Engineer: Here are a target and a starting nanobody, both numbered sequentially along the chain rather than by an antibody scheme.

Target, a PqqD family protein from Geodermatophilus: MTDVLAIEPQGEHQFVVRMSRREETAESWSNLSPGILDDLGVREDDEEVLVRRTVAYLLEHQDVADFPDVVELEDVVATYADYLDVIRSATSR

Starting design: EVQLVESGGGLVQTGDSLRLSCAASGSTSSIALHAWFRQAPGKQRELVARVISDSNIYYADFAKVRFTISRDTAKQTVYLQMSSLRPEDTAVYYCAVIARGVLYWGQGTQVTVSS

The two are predicted to dock like this:
Amino acid sequence: MTDVLAIEPQGEHQFVVRMSRREETAESWSNLSPGILDDLGVREDDEEVLVRRTVAYLLEHQDVADFPDVVELEDVVATYADYLDVIRSATSR
Amino acid sequence: EVQLVESGGGLVQTGDSLRLSCAASGSTSSIALHAWFRQAPGKQRELVARVISDSNIYYADFAKVRFTISRDTAKQTVYLQMSSLRPEDTAVYYCAVIARGVLYWGQGTQVTVSS
Repeated sequence: MTDVLAIEPQGEHQFVVRMSRREETAESWSNLSPGILDDLGVREDDEEVLVRRTVAYLLEHQDVADFPDVVELEDVVATYADYLDVIRSATSR
Repeated sequence: EVQLVESGGGLVQTGDSLRLSCAASGSTSSIALHAWFRQAPGKQRELVARVISDSNIYYADFAKVRFTISRDTAKQTVYLQMSSLRPEDTAVYYCAVIARGVLYWGQGTQVTVSS
């Protein structure tokens, strides 16, 4: 299950995400680096799924109240050593 | 919390220039991103430009050459300098910011470009 309420594309690999957990809500801006997208083999049609999985991953490490206002995909990769392995797994949702 | 007020819109002719301003007030030190959007009649709102830092600026393809986003931190104001305006640039222009998990919007300013 995810706490993501909406993902709204903004053009060229950018998304606004609205999320909620326990009565707290937040909005965040996600930027998907083209280089990382190529590394993951993610097509344009699948970018929203990647955003959803990335936000779900990050919410295992912090609450909605502390969620970053801007998420750069390369920053996630640099910060969390297992992120790419988790995202590449066919069984991770 | 943040309040945003746009200004600078108006009726201009094809080829004219126009500078839009977005004045921010309130908890402005927490702003992580500034953006300009536009919405033409009958169309979806679209991103024009956004700035995260002086070295992290994005422009939509239609804006890359003709529009410039800039900030004046001392005045808490973000600008959109538009040049070589065309009738297809006619829209309501909105500024937006993200601060502390909230996306804030201004009321919009109308830009009308006559041929």

How does it sit?

Analyst: These structures and binding effects are all predictions; no binder here has been made or tested. The binder's Leu33, Phe37, Leu47, Arg50 and Ile98 gather around target Trp29, on a strand. CDR2 reaches target Gln14 and Glu72, while CDR3 hydrogen-bonds through its backbone to target Glu27 and Asp69. Each step is compared with the reference, the best design so far.

Engineer: Take isoleucine 52 to asparagine, in CDR2, where the isoleucine grazes target Val70 and Glu72. Is that a downgrade?

Analyst: Yes, a large predicted downgrade, with no reliable placement on the target. Even slight nonpolar contact may matter here, or the isoleucine may support its loop.

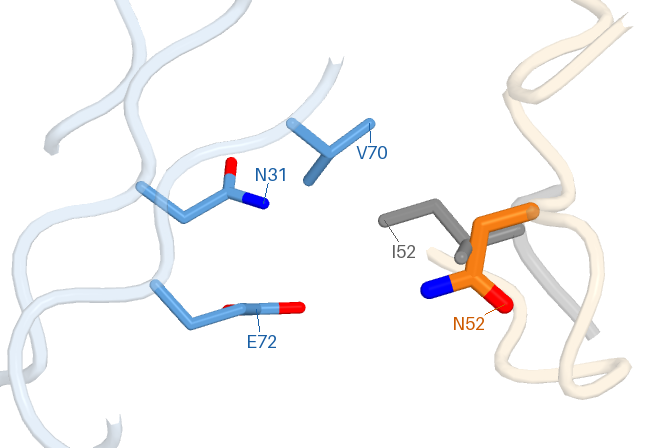
Isoleucine 52 to asparagine, overlaid on the earlier pose near target Asn31, Val70 and Glu72, with the old side chain gray, the new orange and target residues blue. Throughout, dashed lines are the polar contacts of just the one model drawn; the discussion ignores those that don't recur across predictions.

Engineer: CDR2's Tyr58 rests against target Gln14. Is tyrosine 58 to lysine worth synthesizing for tighter binding?

Analyst: No, it is predicted to bind much worse, and its position is uncertain. In this design, a flexible chain may be a poor replacement for the ring's broad surface.

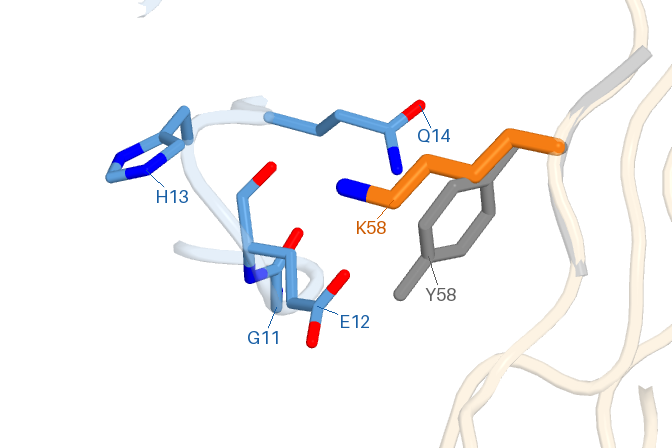
Tyrosine 58 to lysine, overlaid on the earlier pose near target Glu12 and Gln14.

Engineer: Ala99 in CDR3 just brushes target Asp69. Following alanine 99 to isoleucine, how does the binder compare?

Analyst: Far worse than the reference in the prediction, with no convincing pose. A bulky, branched side chain could distort CDR3, though the contacts don't establish that.

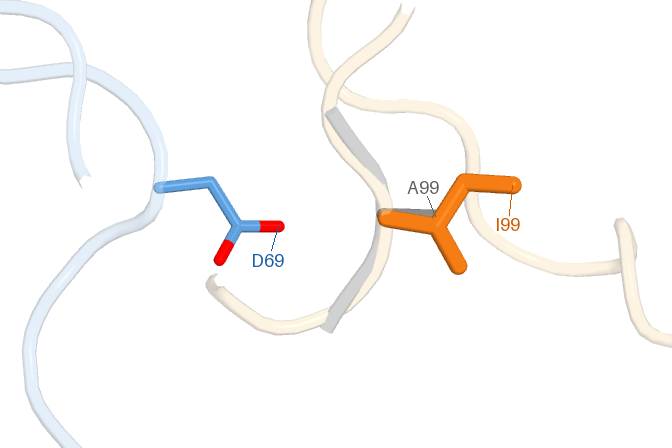
Alanine 99 to isoleucine, beside target Asp69.

Engineer: CDR1's Leu33 lies against target Trp29 and Val70. Would leucine 33 to isoleucine bind less well?

Analyst: Yes, much less well by prediction, and no dependable complex emerges. The two are equally large and hydrophobic, so shape is the likely issue: isoleucine branches closer to the backbone.

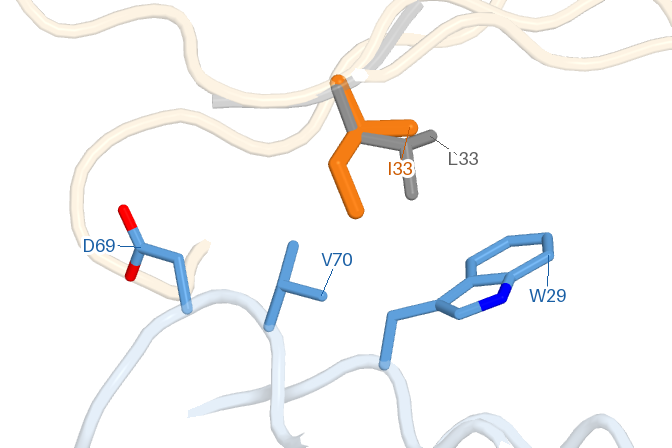
Leucine 33 to isoleucine, overlaid on the earlier pose near target Trp29, Asp69 and Val70.

Engineer: Evaluate asparagine 56 to isoleucine. That CDR2 asparagine hydrogen-bonds to target Glu72.

Analyst: It probably underperforms the reference by far, and its docking is unresolved. Isoleucine's side chain cannot donate a hydrogen bond, which may leave the carboxylate facing only hydrocarbon.

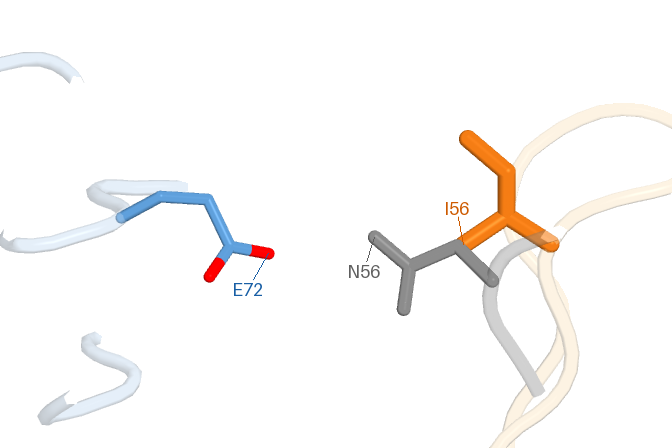
Asparagine 56 to isoleucine, beside target Glu72.

Engineer: Leu103 in CDR3 touches target Glu27 and bonds to it through the backbone. Leucine 103 to phenylalanine: better, worse or equivalent?

Analyst: A better predicted binder, and the new reference. Phe103 keeps both contacts and also reaches target Val16 and Trp29, although binder Ile98 loses touch with Trp29. The larger ring probably covers nonpolar surface that leucine leaves open.

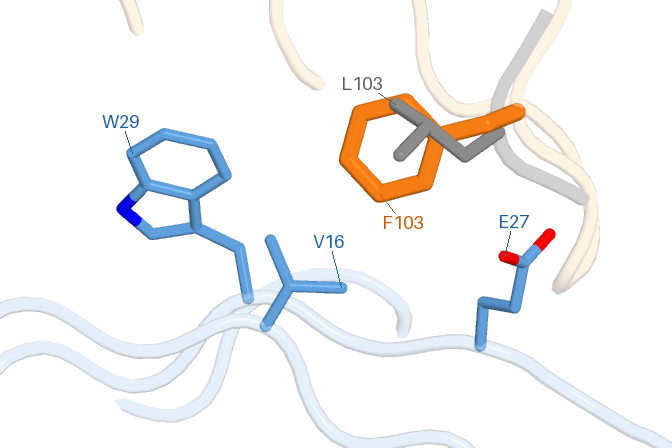
Leucine 103 to phenylalanine, with target Val16, Glu27 and Trp29.

Engineer: CDR3's Gly101 makes backbone hydrogen bonds to target Glu27 and Asp69. Should glycine 101 to lysine count as a downgrade?

Analyst: No, a predicted upgrade, so it joins Phe103 in the reference. Those bonds survive, and the lysine lies along target Ala26, Glu27, Ala65, Phe67 and Asp69. It also hydrogen-bonds to the backbone of Ala65 and Phe67 and forms a salt bridge with Asp69. Binder Ile98 trades target Ser28 for Trp29. A long, positively tipped chain seems well suited to this acidic, carbonyl-lined site.

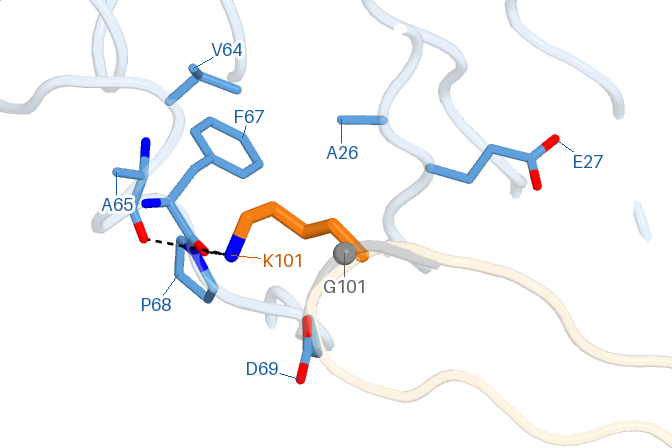
Glycine 101 to lysine, among target Ala26, Glu27, Ala65, Phe67 and Asp69.

Engineer: Binder Ile52 now sits against target Val70. Is isoleucine 52 to methionine worth making?

Analyst: No, expect much weaker binding. Methionine still meets Val70, but binder Leu33 loses that contact, and hydrogen bonds disappear from binder Asn56 to target Glu72 and from binder Lys101 to target Phe67. Together with the asparagine result, this suggests that isoleucine's shape matters, beyond being hydrophobic.

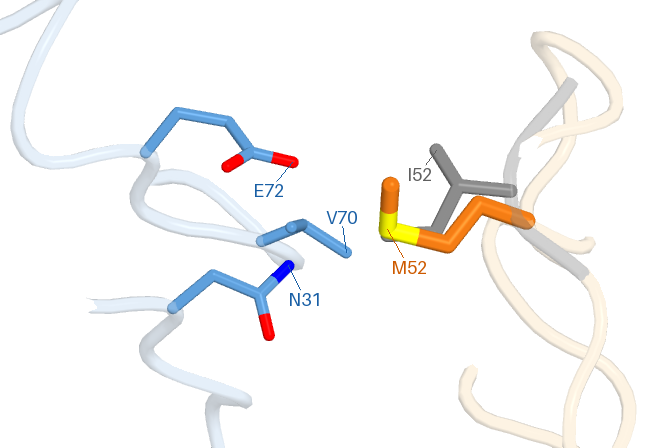
Isoleucine 52 to methionine, near target Asn31, Val70 and Glu72.

Engineer: Arg100 in CDR3 bonds to target Asp69 through its backbone. How does arginine 100 to tyrosine compare?

Analyst: It is modelled to bind far worse. The backbone bond stays, while a distant salt bridge between binder Lys64 and target Glu12 goes. Local contacts don't explain the drop; losing positive charge near an acidic surface may contribute.

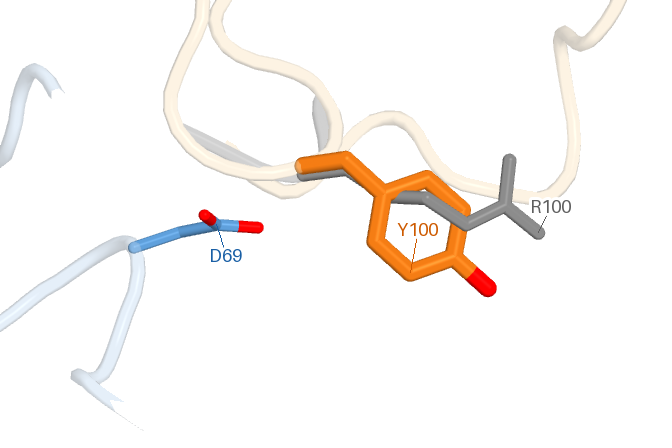
Arginine 100 to tyrosine, beside target Asp69.

Engineer: In this reference, binder Tyr58 contacts target Glu12 and Gln14. Would tyrosine 58 to lysine bind less well here?

Analyst: No, about as well by prediction, so the tyrosine stays. Lysine keeps the Gln14 contact and hydrogen-bonds to the Glu12 backbone, while binder Arg50 gains a bond to target Asn31. Perhaps the improved CDR3 now holds the complex well enough to tolerate a substitution that the starting design cannot.

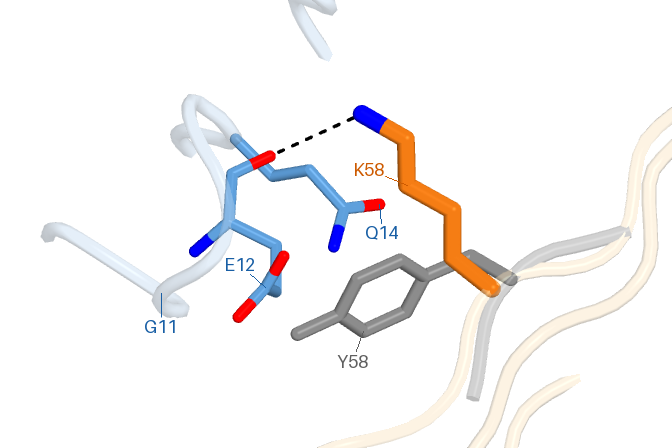
Tyrosine 58 to lysine, with target Gly11, Glu12 and Gln14.

Engineer: Evaluate leucine 33 to valine, with the binder's leucine still against target Trp29 and Val70.

Analyst: It probably falls far below the reference, with no trustworthy pose. Valine branches early, like isoleucine, and is shorter, so it may not fill the same space.

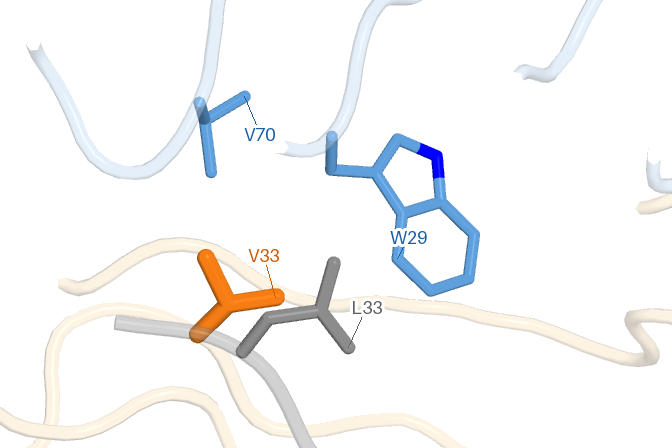
Leucine 33 to valine, near target Trp29 and Val70.

Engineer: CDR3's Ile98 leans on target Trp29 and Asp69. Isoleucine 98 to alanine: better, worse or equivalent?

Analyst: A much worse predicted binder, which cannot be placed with confidence. A lone methyl group probably leaves a hollow in the middle of the interface.

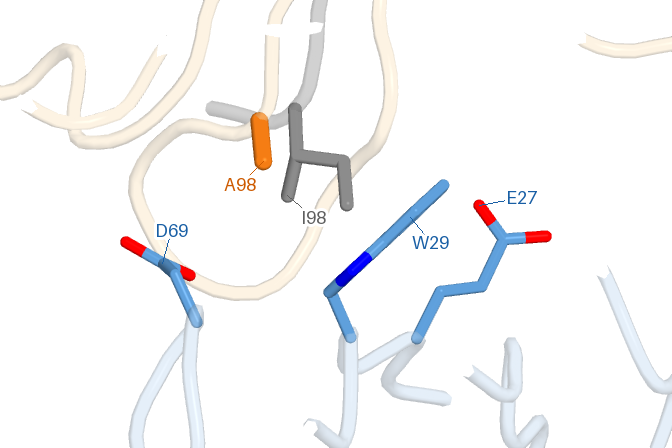
Isoleucine 98 to alanine, near target Glu27, Trp29 and Asp69.

Engineer: Is leucine 33 to aspartate a downgrade, at that same contact with target Trp29 and Val70?

Analyst: Yes, a steep predicted one, leaving the binding geometry unclear. Aspartate branches where leucine does, but burying its charge against nonpolar groups is probably costly. The position appears to need both leucine's shape and its hydrophobicity.

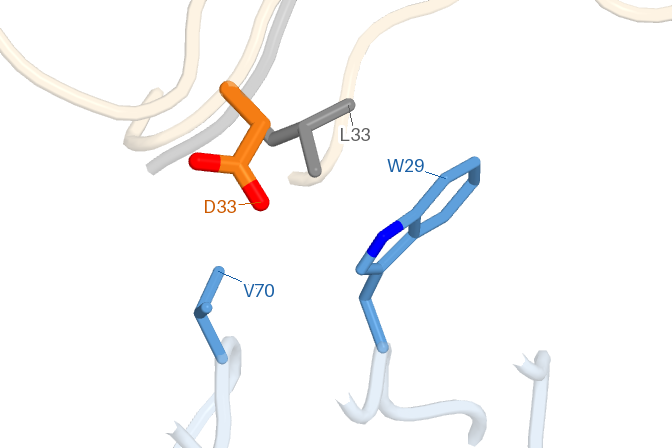
Leucine 33 to aspartate, overlaid on the earlier pose near target Trp29 and Val70.

Engineer: Is arginine 100 to proline worth synthesizing? The binder's arginine has its backbone bond to target Asp69.

Analyst: No, it likely binds much worse. Proline only skims Asp69, and binder Lys101 no longer nestles against that residue. Proline lacks a backbone NH and constrains the loop, which could explain the lost bond. Like tyrosine, it also removes a positive charge.

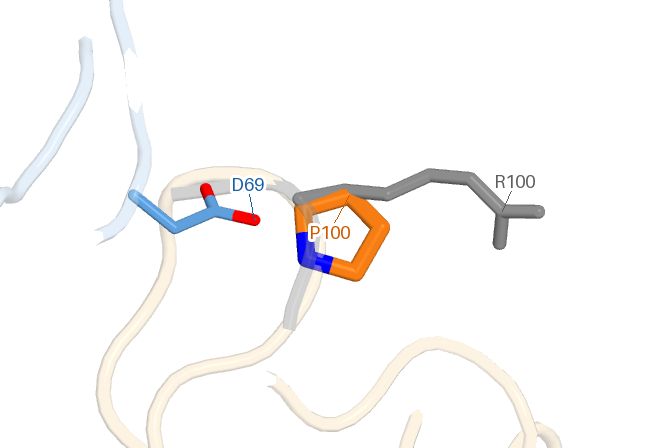
Arginine 100 to proline, beside target Asp69.

Engineer: Ser30 in CDR1 is only just within reach of target Asp69. How does serine 30 to glutamate compare?

Analyst: Predicted binding is comparable, and the serine stays. Glutamate makes equally little contact, so its charge probably sits in solvent at the rim.

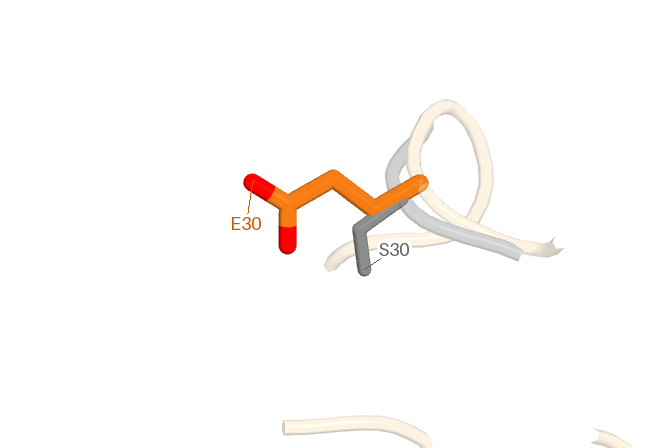
Serine 30 to glutamate, with no target residue close enough to be drawn.

Engineer: Would isoleucine 98 to leucine bind less well? The binder's isoleucine still touches target Trp29 and Asp69.

Analyst: No, it is expected to bind better, and it becomes the reference. Leu98 keeps Asp69 and exchanges Trp29 for target Glu27 and Ser28. Elsewhere, binder Leu33 loses target Val70, and the salt bridge from binder Lys64 to target Glu12 is absent. Leucine retains the bulk that alanine lacks and may fit the strand better, though these mixed changes don't settle the cause.

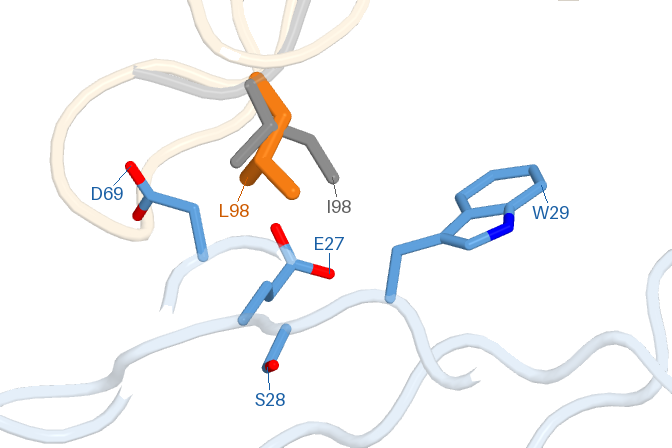
Isoleucine 98 to leucine, with target Glu27, Ser28, Trp29 and Asp69.

Engineer: Evaluate valine 102 to lysine. That CDR3 valine has only glancing contact with target Glu27.

Analyst: It probably matches the reference, so the valine stays. Binder Phe103 regains a backbone bond to Glu27, but the lysine itself remains marginal and forms no salt bridge. Merely being near an acid seems insufficient.

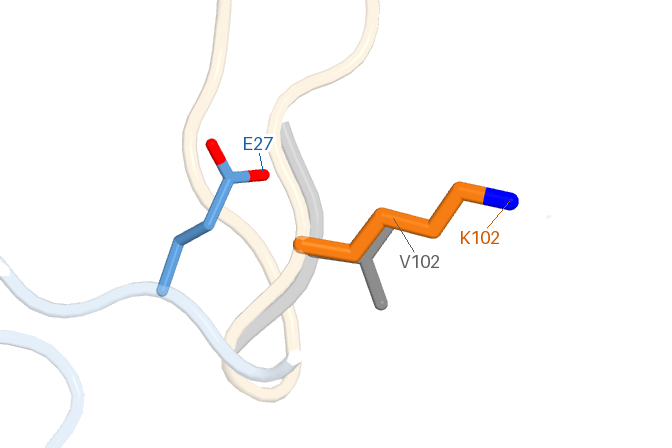
Valine 102 to lysine, beside target Glu27.

Engineer: Which design is best overall?

Analyst: The one carrying Leu98, Lys101 and Phe103, all in CDR3. It is predicted to bind far better than the start, with a confidently modelled interface.

Final design: EVQLVESGGGLVQTGDSLRLSCAASGSTSSIALHAWFRQAPGKQRELVARVISDSNIYYADFAKVRFTISRDTAKQTVYLQMSSLRPEDTAVYYCAVLARKVFYWGQGTQVTVSS

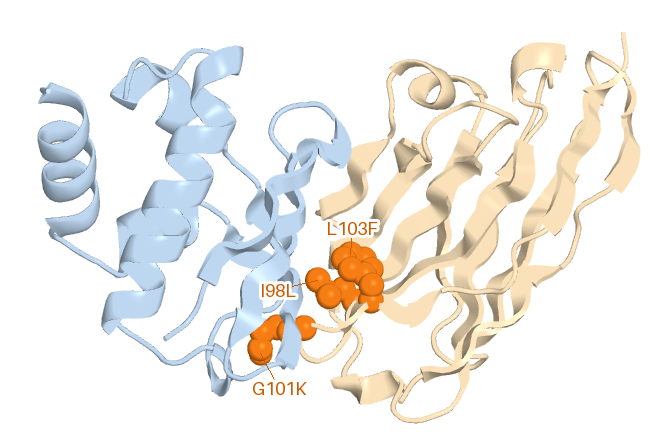
The final complex, target pale blue and binder pale orange, with the side chains at substituted positions 98, 101 and 103 as orange spheres.

Engineer: So what does this target want from a binder?

Analyst: The predictions favor nonpolar cover around target Trp29, from binder Leu33, Phe37 and Leu47 plus an aromatic ring at 103 that also reaches target Val16. In CDR3, they favor leucine at 98, arginine at 100, and lysine at 101 reaching the backbone of target Ala65 and Phe67, with the loop's backbone bonds to target Glu27 and Asp69 intact. In CDR2, they favor isoleucine at 52 against target Val70 and asparagine at 56 bonding to target Glu72.

Binder positions 30 and 102 tolerate the charged residues tried, while 58 accepts lysine only in the improved design. The substitutions to avoid, by these predictions, are early branching or negative charge at 33, asparagine or methionine at 52, isoleucine at 56 or 99, alanine at 98, and tyrosine or proline at 100.